Student: What surface does this 75-residue minibinder cover on its target, an HTH arsR-type domain-containing protein from Paenibacillaceae?

The target sequence is MKVLYHPERDDIQLSSVLYALSDPIRLSVVAEMRRSGERPCNYFEVPIAKSTLSHHIRTLREAGVITTRIQGTQRFISVREEDLEARFPGLLNSILEAYEKTQSQEQCAESE

The starting binder is SKKKKSFEDFLKELAKNPEFNKDIDKEVQKFFAKIIVAYVSGNKKEAKEYVEELAKNPKAKKFSKEIEGMKEALS

Computed backbone of the complex, before any changes:
């Protein structure tokens, strides 16, 4: 029987959470799940290979940012909001609010 | 020349500091939120400025070695 690793609430490490969210793909996936709720892994249409997306999902899961529910052949993922809020009050909200603000302001951004 | 560690490598090094993985001050957490978002957005200058400001915060003094490494990686 295959069991996916998820850290217990009290074992979630801040450094692991920050590492997991320090990537544009991973941060965008988390932001979308916050908006839409639990989704199957194939919901996310990112321009990357399936094996690369699977690695990103594993990174998020093992850091404690998301949880995976296996149902048949499908994997459903969602943000561990209650656990993250209990361990790091306000952290995820601060990151996602800043992220969304940066994304909405890019249309008026200076040239690079 | 020597290859420097990435910003992500220094985030992994924070896992080895027991003071960082305890209950951490909310002000320090907010700095890391800003640092991560600036970094992910490709704004290394802004990320470095937040890291430098965090380095001056007395609540982050226990992590000074790791913070200096992140600052160098963002240069």
């Amino acid at each position: 029987m295959k069991v996916l690793y998820h850290p217990e609430r009290d074992d979630i490490q801040l450094s692991s959470v920050l590492y997991a969210l320090s990537d544009p793909i991973r941060l965008s996936v988390v932001a979308e799940m916050r908006r839409s709720g639990e989704r199957p892994c194939n919901y996310f249409e990112v321009p990357i290979a399936k094996s690369t997306l699977s690695h990103h999902i594993r990174t998020l899961r093992e850091a404690g940012v998301i949880t995976t529910r296996i149902q048949g052949t499908q994997r459903f993922i969602s943000v561990r909001e209650e656990d993250l809020e209990a361990r790091f009050p306000g952290l995820l909200n601060s990151i996602l609010e800043a992220y969304e603000k940066t994304q909405s302001q890019e249309q008026c951004a200076e040239s690079e | 020349s020597k290859k420097k560690k990435s910003f992500e490598d220094f985030l992994k090094e924070l896992a080895k500091n027991p003071e960082f993985n305890k209950d951490i001050d909310k002000e320090v957490q907010k700095f890391f939120a800003k640092i991560i978002v600036a970094y992910v957005s490709g704004n290394k200058k802004e990320a470095k400025e937040y890291v430098e400001e965090l380095a001056k915060n007395p609540k982050a003094k226990k992590f000074s070695k790791e913070i200096e490494g992140m600052k160098e990686a963002l240069s």

Tutor: A largely hydrophobic, mostly helical patch: the target's Leu14 to Leu27 on one side, and its Pro89 to Tyr99 on the other. Nothing here has been made or measured, so all structures and binding effects are predictions.

Student: How would swapping the binder's Ile36 to Val change the interaction?

Tutor: It likely wouldn't, by the prediction. Both side chains, on the binder's third helix, rest against the target's Leu18 and Ser22. The starting design remains the parent, the best so far, on which the next swap is made.

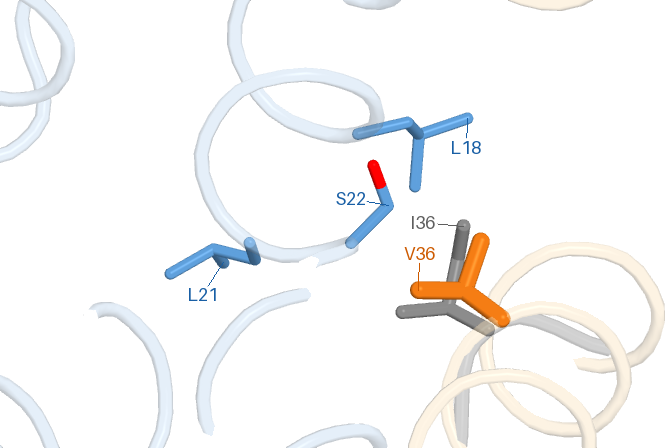
Ile36 to Val beside target Leu18, Leu21 and Ser22, with the old side chain gray, the new one orange and target residues blue. Here and below, any dashes link polar atoms that lie close in one sampled model; the discussion ignores those that don't recur across predictions.

Student: Tell me whether Val40 to Ala, a turn further along, affects binding.

Tutor: It seems to: predicted binding improves. Valine meets the target's Ser22, Asp23, Pro24 and Leu27. Alanine keeps only Ser22 and Asp23, but the binder's Ile36 now also reaches target Leu21 and Ile95. The smaller side chain may let the helix settle closer. This mutant becomes the parent.

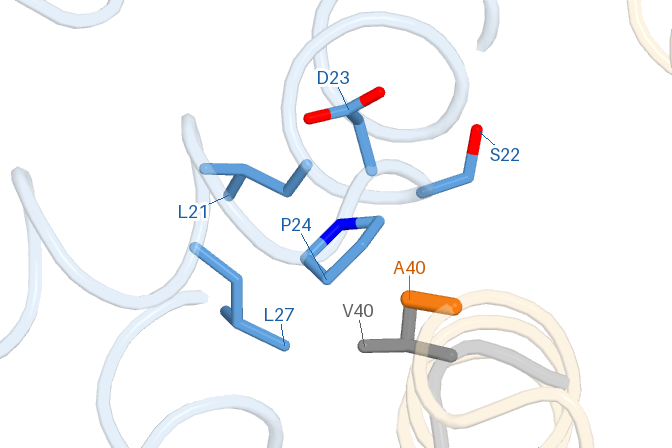
Val40 to Ala, with target Leu21, Ser22, Asp23, Pro24 and Leu27.

Student: Pick the word for Lys30 to Arg on that helix: stronger or weaker?

Tutor: Neither; the two are predicted to be about equal. Each offers a long, positively charged side chain that only grazes the target's Ser94. Lysine stays.

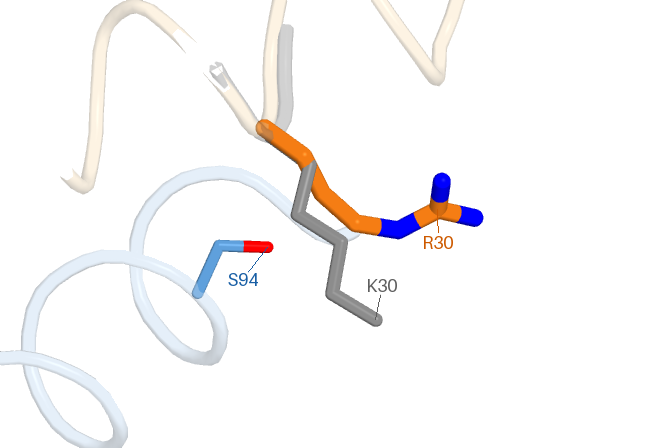
Lys30 to Arg near target Ser94.

Student: Does Lys22 to Phe, in the binder's second helix, gain or lose affinity?

Tutor: It gains predicted affinity. Lysine has no lasting contact with the target, whereas phenylalanine lies against the target's Arg87. An aromatic face can pair well with arginine's flat, positive tip, while lysine's like charge would be unwelcome there. Phe22 joins Ala40 in the parent.

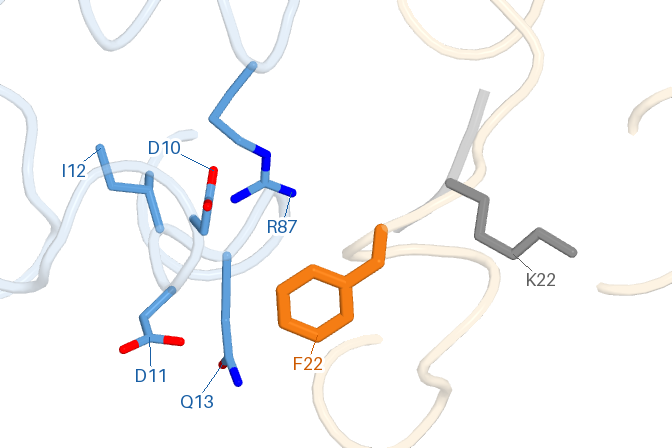
Lys22 to Phe, with target Asp10, Asp11, Ile12, Gln13 and Arg87.

Student: What would you expect from Ala33 to Gly, in the third helix?

Tutor: Expect weaker binding, likely. Alanine's methyl sits against the target's Ser94 and Ile95, while glycine merely brushes Ile95. Removing the methyl probably costs both packing and helix stability, so alanine stays.

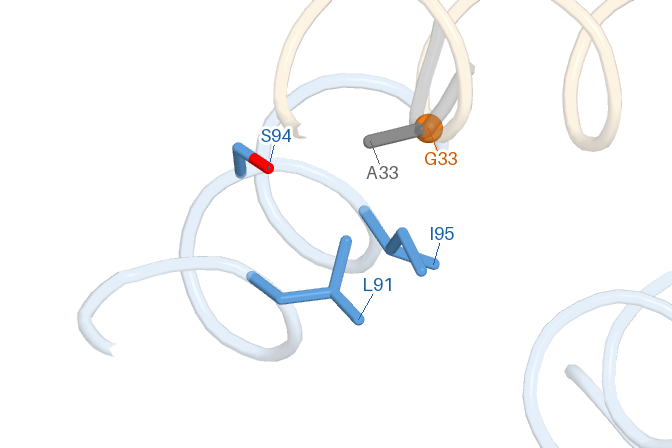
Ala33 to Gly, with target Leu91, Ser94 and Ile95.

Student: How would Phe20 to Met, in the second helix, change the interaction?

Tutor: It would weaken it greatly, in the model. The ring spans the target's Leu14, Ser15 and Leu18, but methionine reaches only Leu14. A flexible chain, though hydrophobic, seems a poor substitute for that flat shape. The parent keeps Phe20.

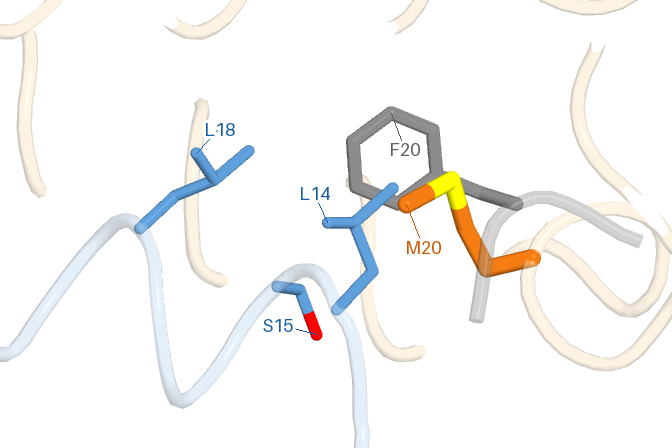
Phe20 to Met, with target Leu14, Ser15 and Leu18.

Student: Does Ala15 to Leu, in the first helix, affect binding?

Tutor: It seems to: predicted binding weakens sharply. Alanine just skims the target's Ser15. Leucine presses on Ser15 and Tyr19, but the binder's Glu8 loses target Tyr19, and its Leu11 loses target Leu18. The binder's Gln29 picks up target Leu14 while giving up a hydrogen bond to the target's Pro89 backbone. Leucine apparently levers the binder out of position, and it isn't kept.

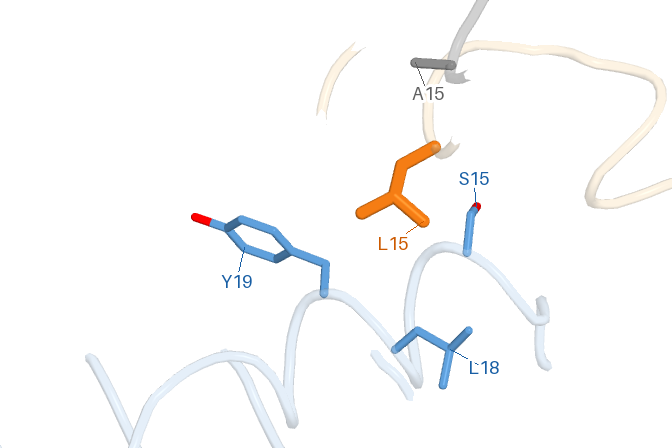
Ala15 to Leu, with the old binder overlaid on the new pose and target Ser15, Leu18 and Tyr19.

Student: And Ala15 to Gln: stronger or weaker?

Tutor: Neither; predicted binding is about equal. In place of alanine's light touch on target Ser15, glutamine hydrogen bonds to target Gln13. So size alone can't explain leucine's result; perhaps a slender, polar chain can turn aside where a branched one can't. The parent is unchanged.

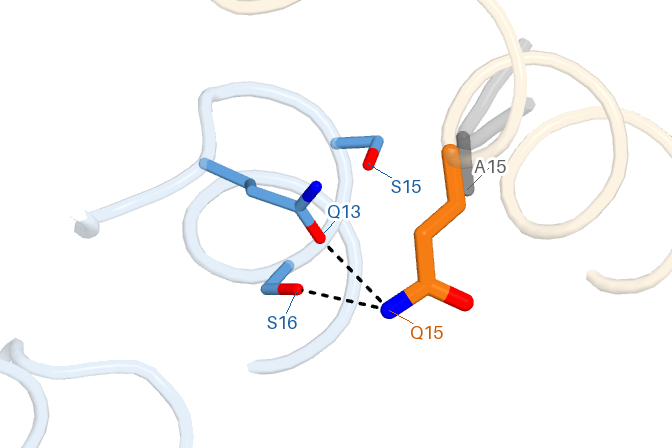
Ala15 to Gln, with target Gln13, Ser15 and Ser16.

Student: Does Phe22 to Met gain or lose affinity against the parent?

Tutor: It loses affinity, as modelled. The ring's contact with target Arg87 disappears, and methionine finds no steady replacement. That suggests the ring itself matters, beyond removing lysine's charge. Phe22 stays.

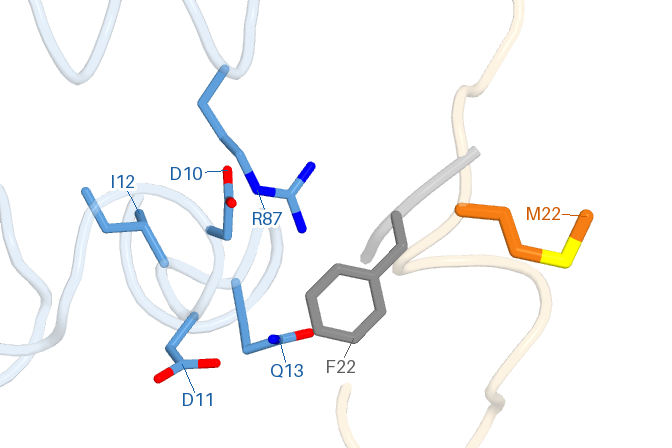
Phe22 to Met, with target Asp10, Asp11, Ile12, Gln13 and Arg87.

Student: What would you expect from Phe20 to Trp?

Tutor: Expect much weaker binding. Tryptophan still meets the target's Leu14 and Leu18 but loses Ser15. With methionine also faring badly, this site seems to need phenylalanine's particular size and shape, which the parent retains.

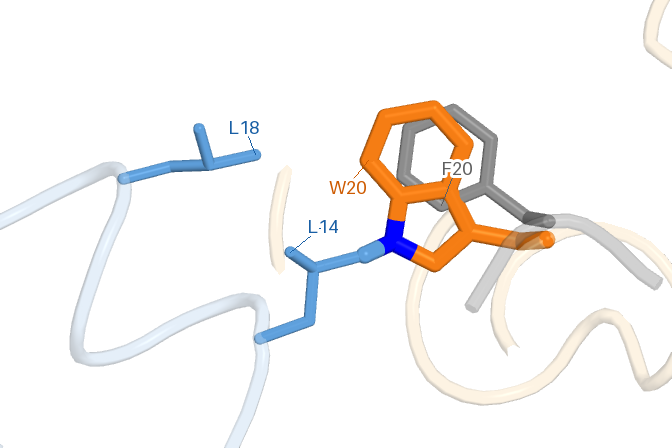
Phe20 to Trp, with the old binder overlaid on the new pose and target Leu14 and Leu18.

Student: How would Ile36 to Phe change the interaction?

Tutor: It is predicted to weaken it severely. Both residues touch the target's Leu18, Leu21, Ser22 and Ile95, but other contacts give way. The binder's Phe20 loses target Ser15, its Ile24 loses target Leu14, and its Phe32 loses target Leu18. The bulkier ring probably props the surfaces apart. Isoleucine stays.

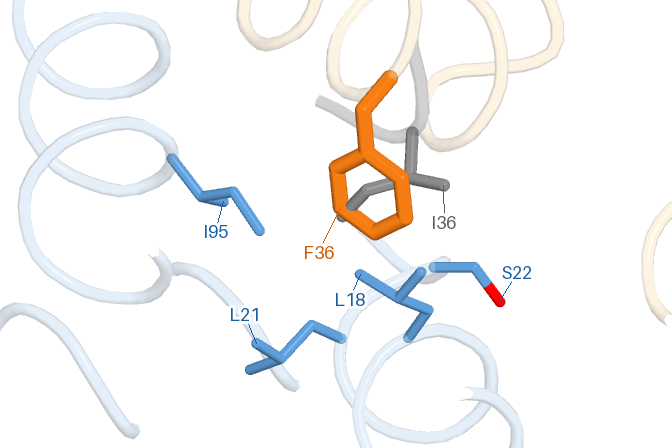
Ile36 to Phe, with target Leu18, Leu21, Ser22 and Ile95.

Student: Tell me whether Ala15 to Gly affects binding.

Tutor: It seems to: computed binding improves. Glycine skims target Ser15 much as alanine does, and the binder's Ile36 loses target Ser22, so the contacts don't explain the gain. Extra room or backbone freedom might help. Gly15 is carried forward with Phe22 and Ala40.

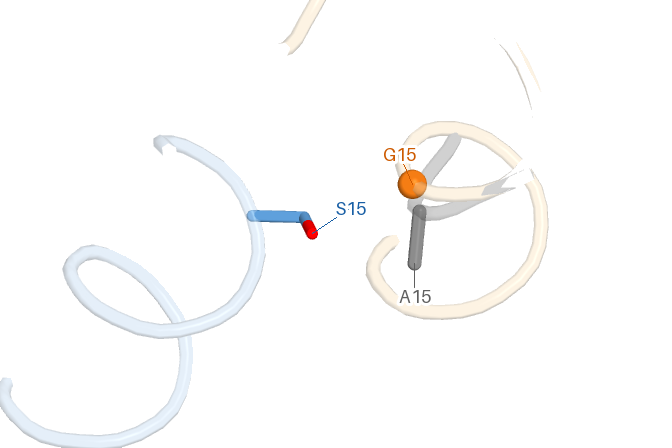
Ala15 to Gly beside target Ser15.

Student: Stronger or weaker for Val37 to Gly, in the third helix?

Tutor: Neither; the prediction is about level. Valine nestles against the target's Leu27, Ile95, Ala98 and Tyr99, which glycine hardly reaches. Elsewhere, the binder's Lys12, Gln29 and Ile36 gain target Tyr19, Leu14 and Ser22, respectively. Meanwhile Gln29 loses its hydrogen bond to target Pro89, Ile36 loses target Ile95, and Ala40 loses target Asp23. These changes may roughly cancel. The parent keeps valine.

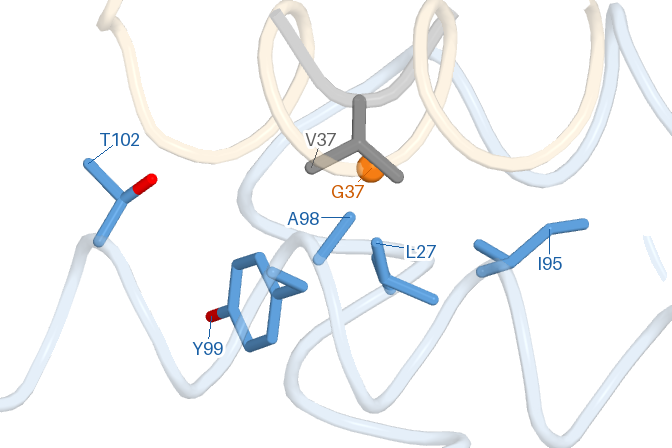
Val37 to Gly, with target Leu27, Ile95, Ala98, Tyr99 and Thr102.

Student: Does Lys5 to Met, in the loop before the first helix, gain or lose affinity?

Tutor: It loses predicted affinity. Neither residue holds any contact with the target, so the interface offers no explanation. Lysine stays.

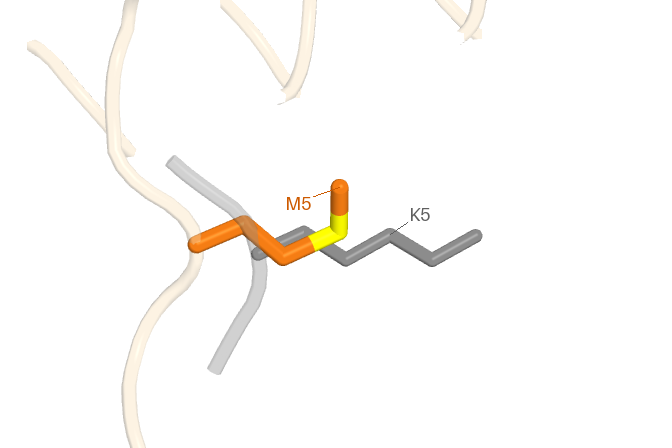
Lys5 to Met, with no target residue near enough to show.

Student: What would you expect from Ile36 to Val on the current parent?

Tutor: Expect weaker binding, probably. Isoleucine here touches the target's Leu18, Leu21 and Ile95; the shorter valine trades Ile95 for Ser22. In the starting design, where this swap is neutral, isoleucine has no Ile95 contact to lose. Its extra carbon seems to matter once it reaches that far, so Ile36 stays.

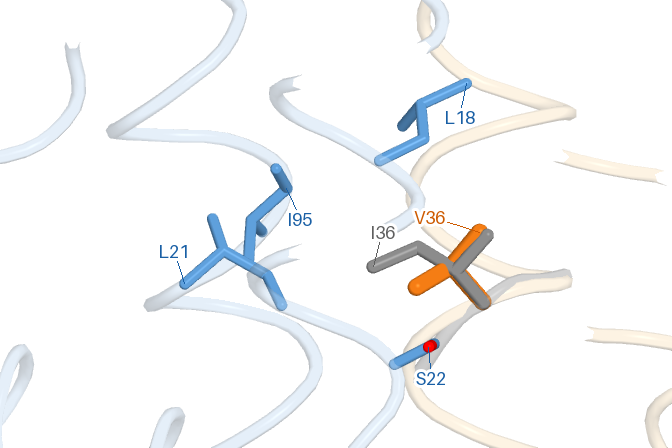
Ile36 to Val, with target Leu18, Leu21, Ser22 and Ile95.

Student: How would Glu13 to Asp, in the first helix, change the interaction?

Tutor: It would weaken it, according to the model. Neither side chain engages the target, and the binder's Ile36 regains target Ser22, which hardly explains a loss. Aspartate suits helices less well than glutamate, so the cause may lie within the binder. Glutamate stays.

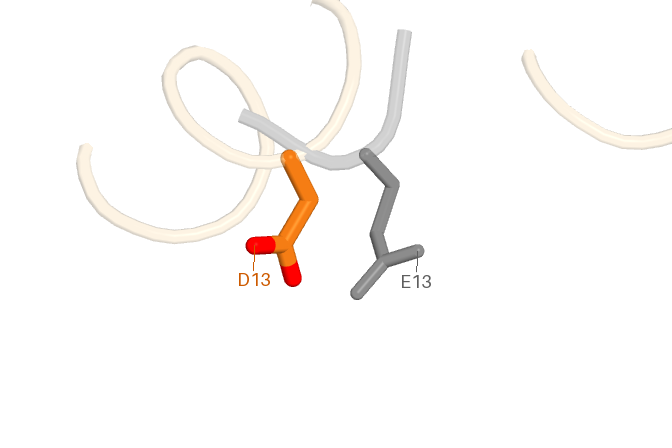
Glu13 to Asp, with no target residue close enough to draw.

Student: Does Tyr39 to Arg, in the third helix, affect binding?

Tutor: It seems to: predicted binding weakens. Tyrosine brushes the target's Ser22; arginine makes no steady contact, though the binder's Ile36 again picks up Ser22. Such small changes leave the cause unclear. Tyrosine stays.

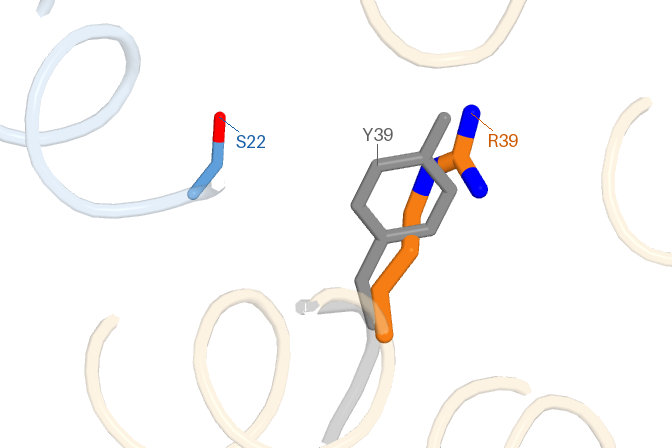
Tyr39 to Arg near target Ser22.

Student: Which design comes out best overall?

Tutor: The one combining Val40 to Ala, Lys22 to Phe and Ala15 to Gly. It is predicted to bind far better than the starting design, with a confidently modelled interface.

Its sequence is SKKKKSFEDFLKELGKNPEFNFDIDKEVQKFFAKIIVAYASGNKKEAKEYVEELAKNPKAKKFSKEIEGMKEALS

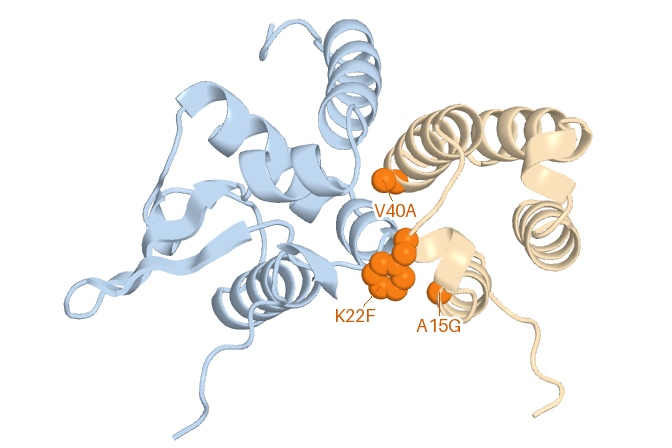
The final complex, with the target pale blue, the binder pale orange and side chains that differ from the start as orange spheres.

Student: So what does this target want from a binder?

Tutor: The predictions favor closely fitted hydrophobic side chains: Phe20 over the target's Leu14, Ser15 and Leu18, and Ile36 among its Leu18, Leu21 and Ile95. They favor an aromatic ring at binder position 22 against target Arg87, alanine at 33 and 40, and glycine at 15. Val37 makes broad contact but appears less essential. The binder's Asn21 also hydrogen bonds to target Leu14, Ser15 and Arg87, and its Gln29 to Pro89, though no swap probes either.

The predictions argue against leucine at 15, methionine or tryptophan at 20, methionine at 22, glycine at 33, and either phenylalanine or, in the improved binder, valine at 36. They also favor leaving Lys5, Glu13 and Tyr39 alone, despite their having little or no contact with the target.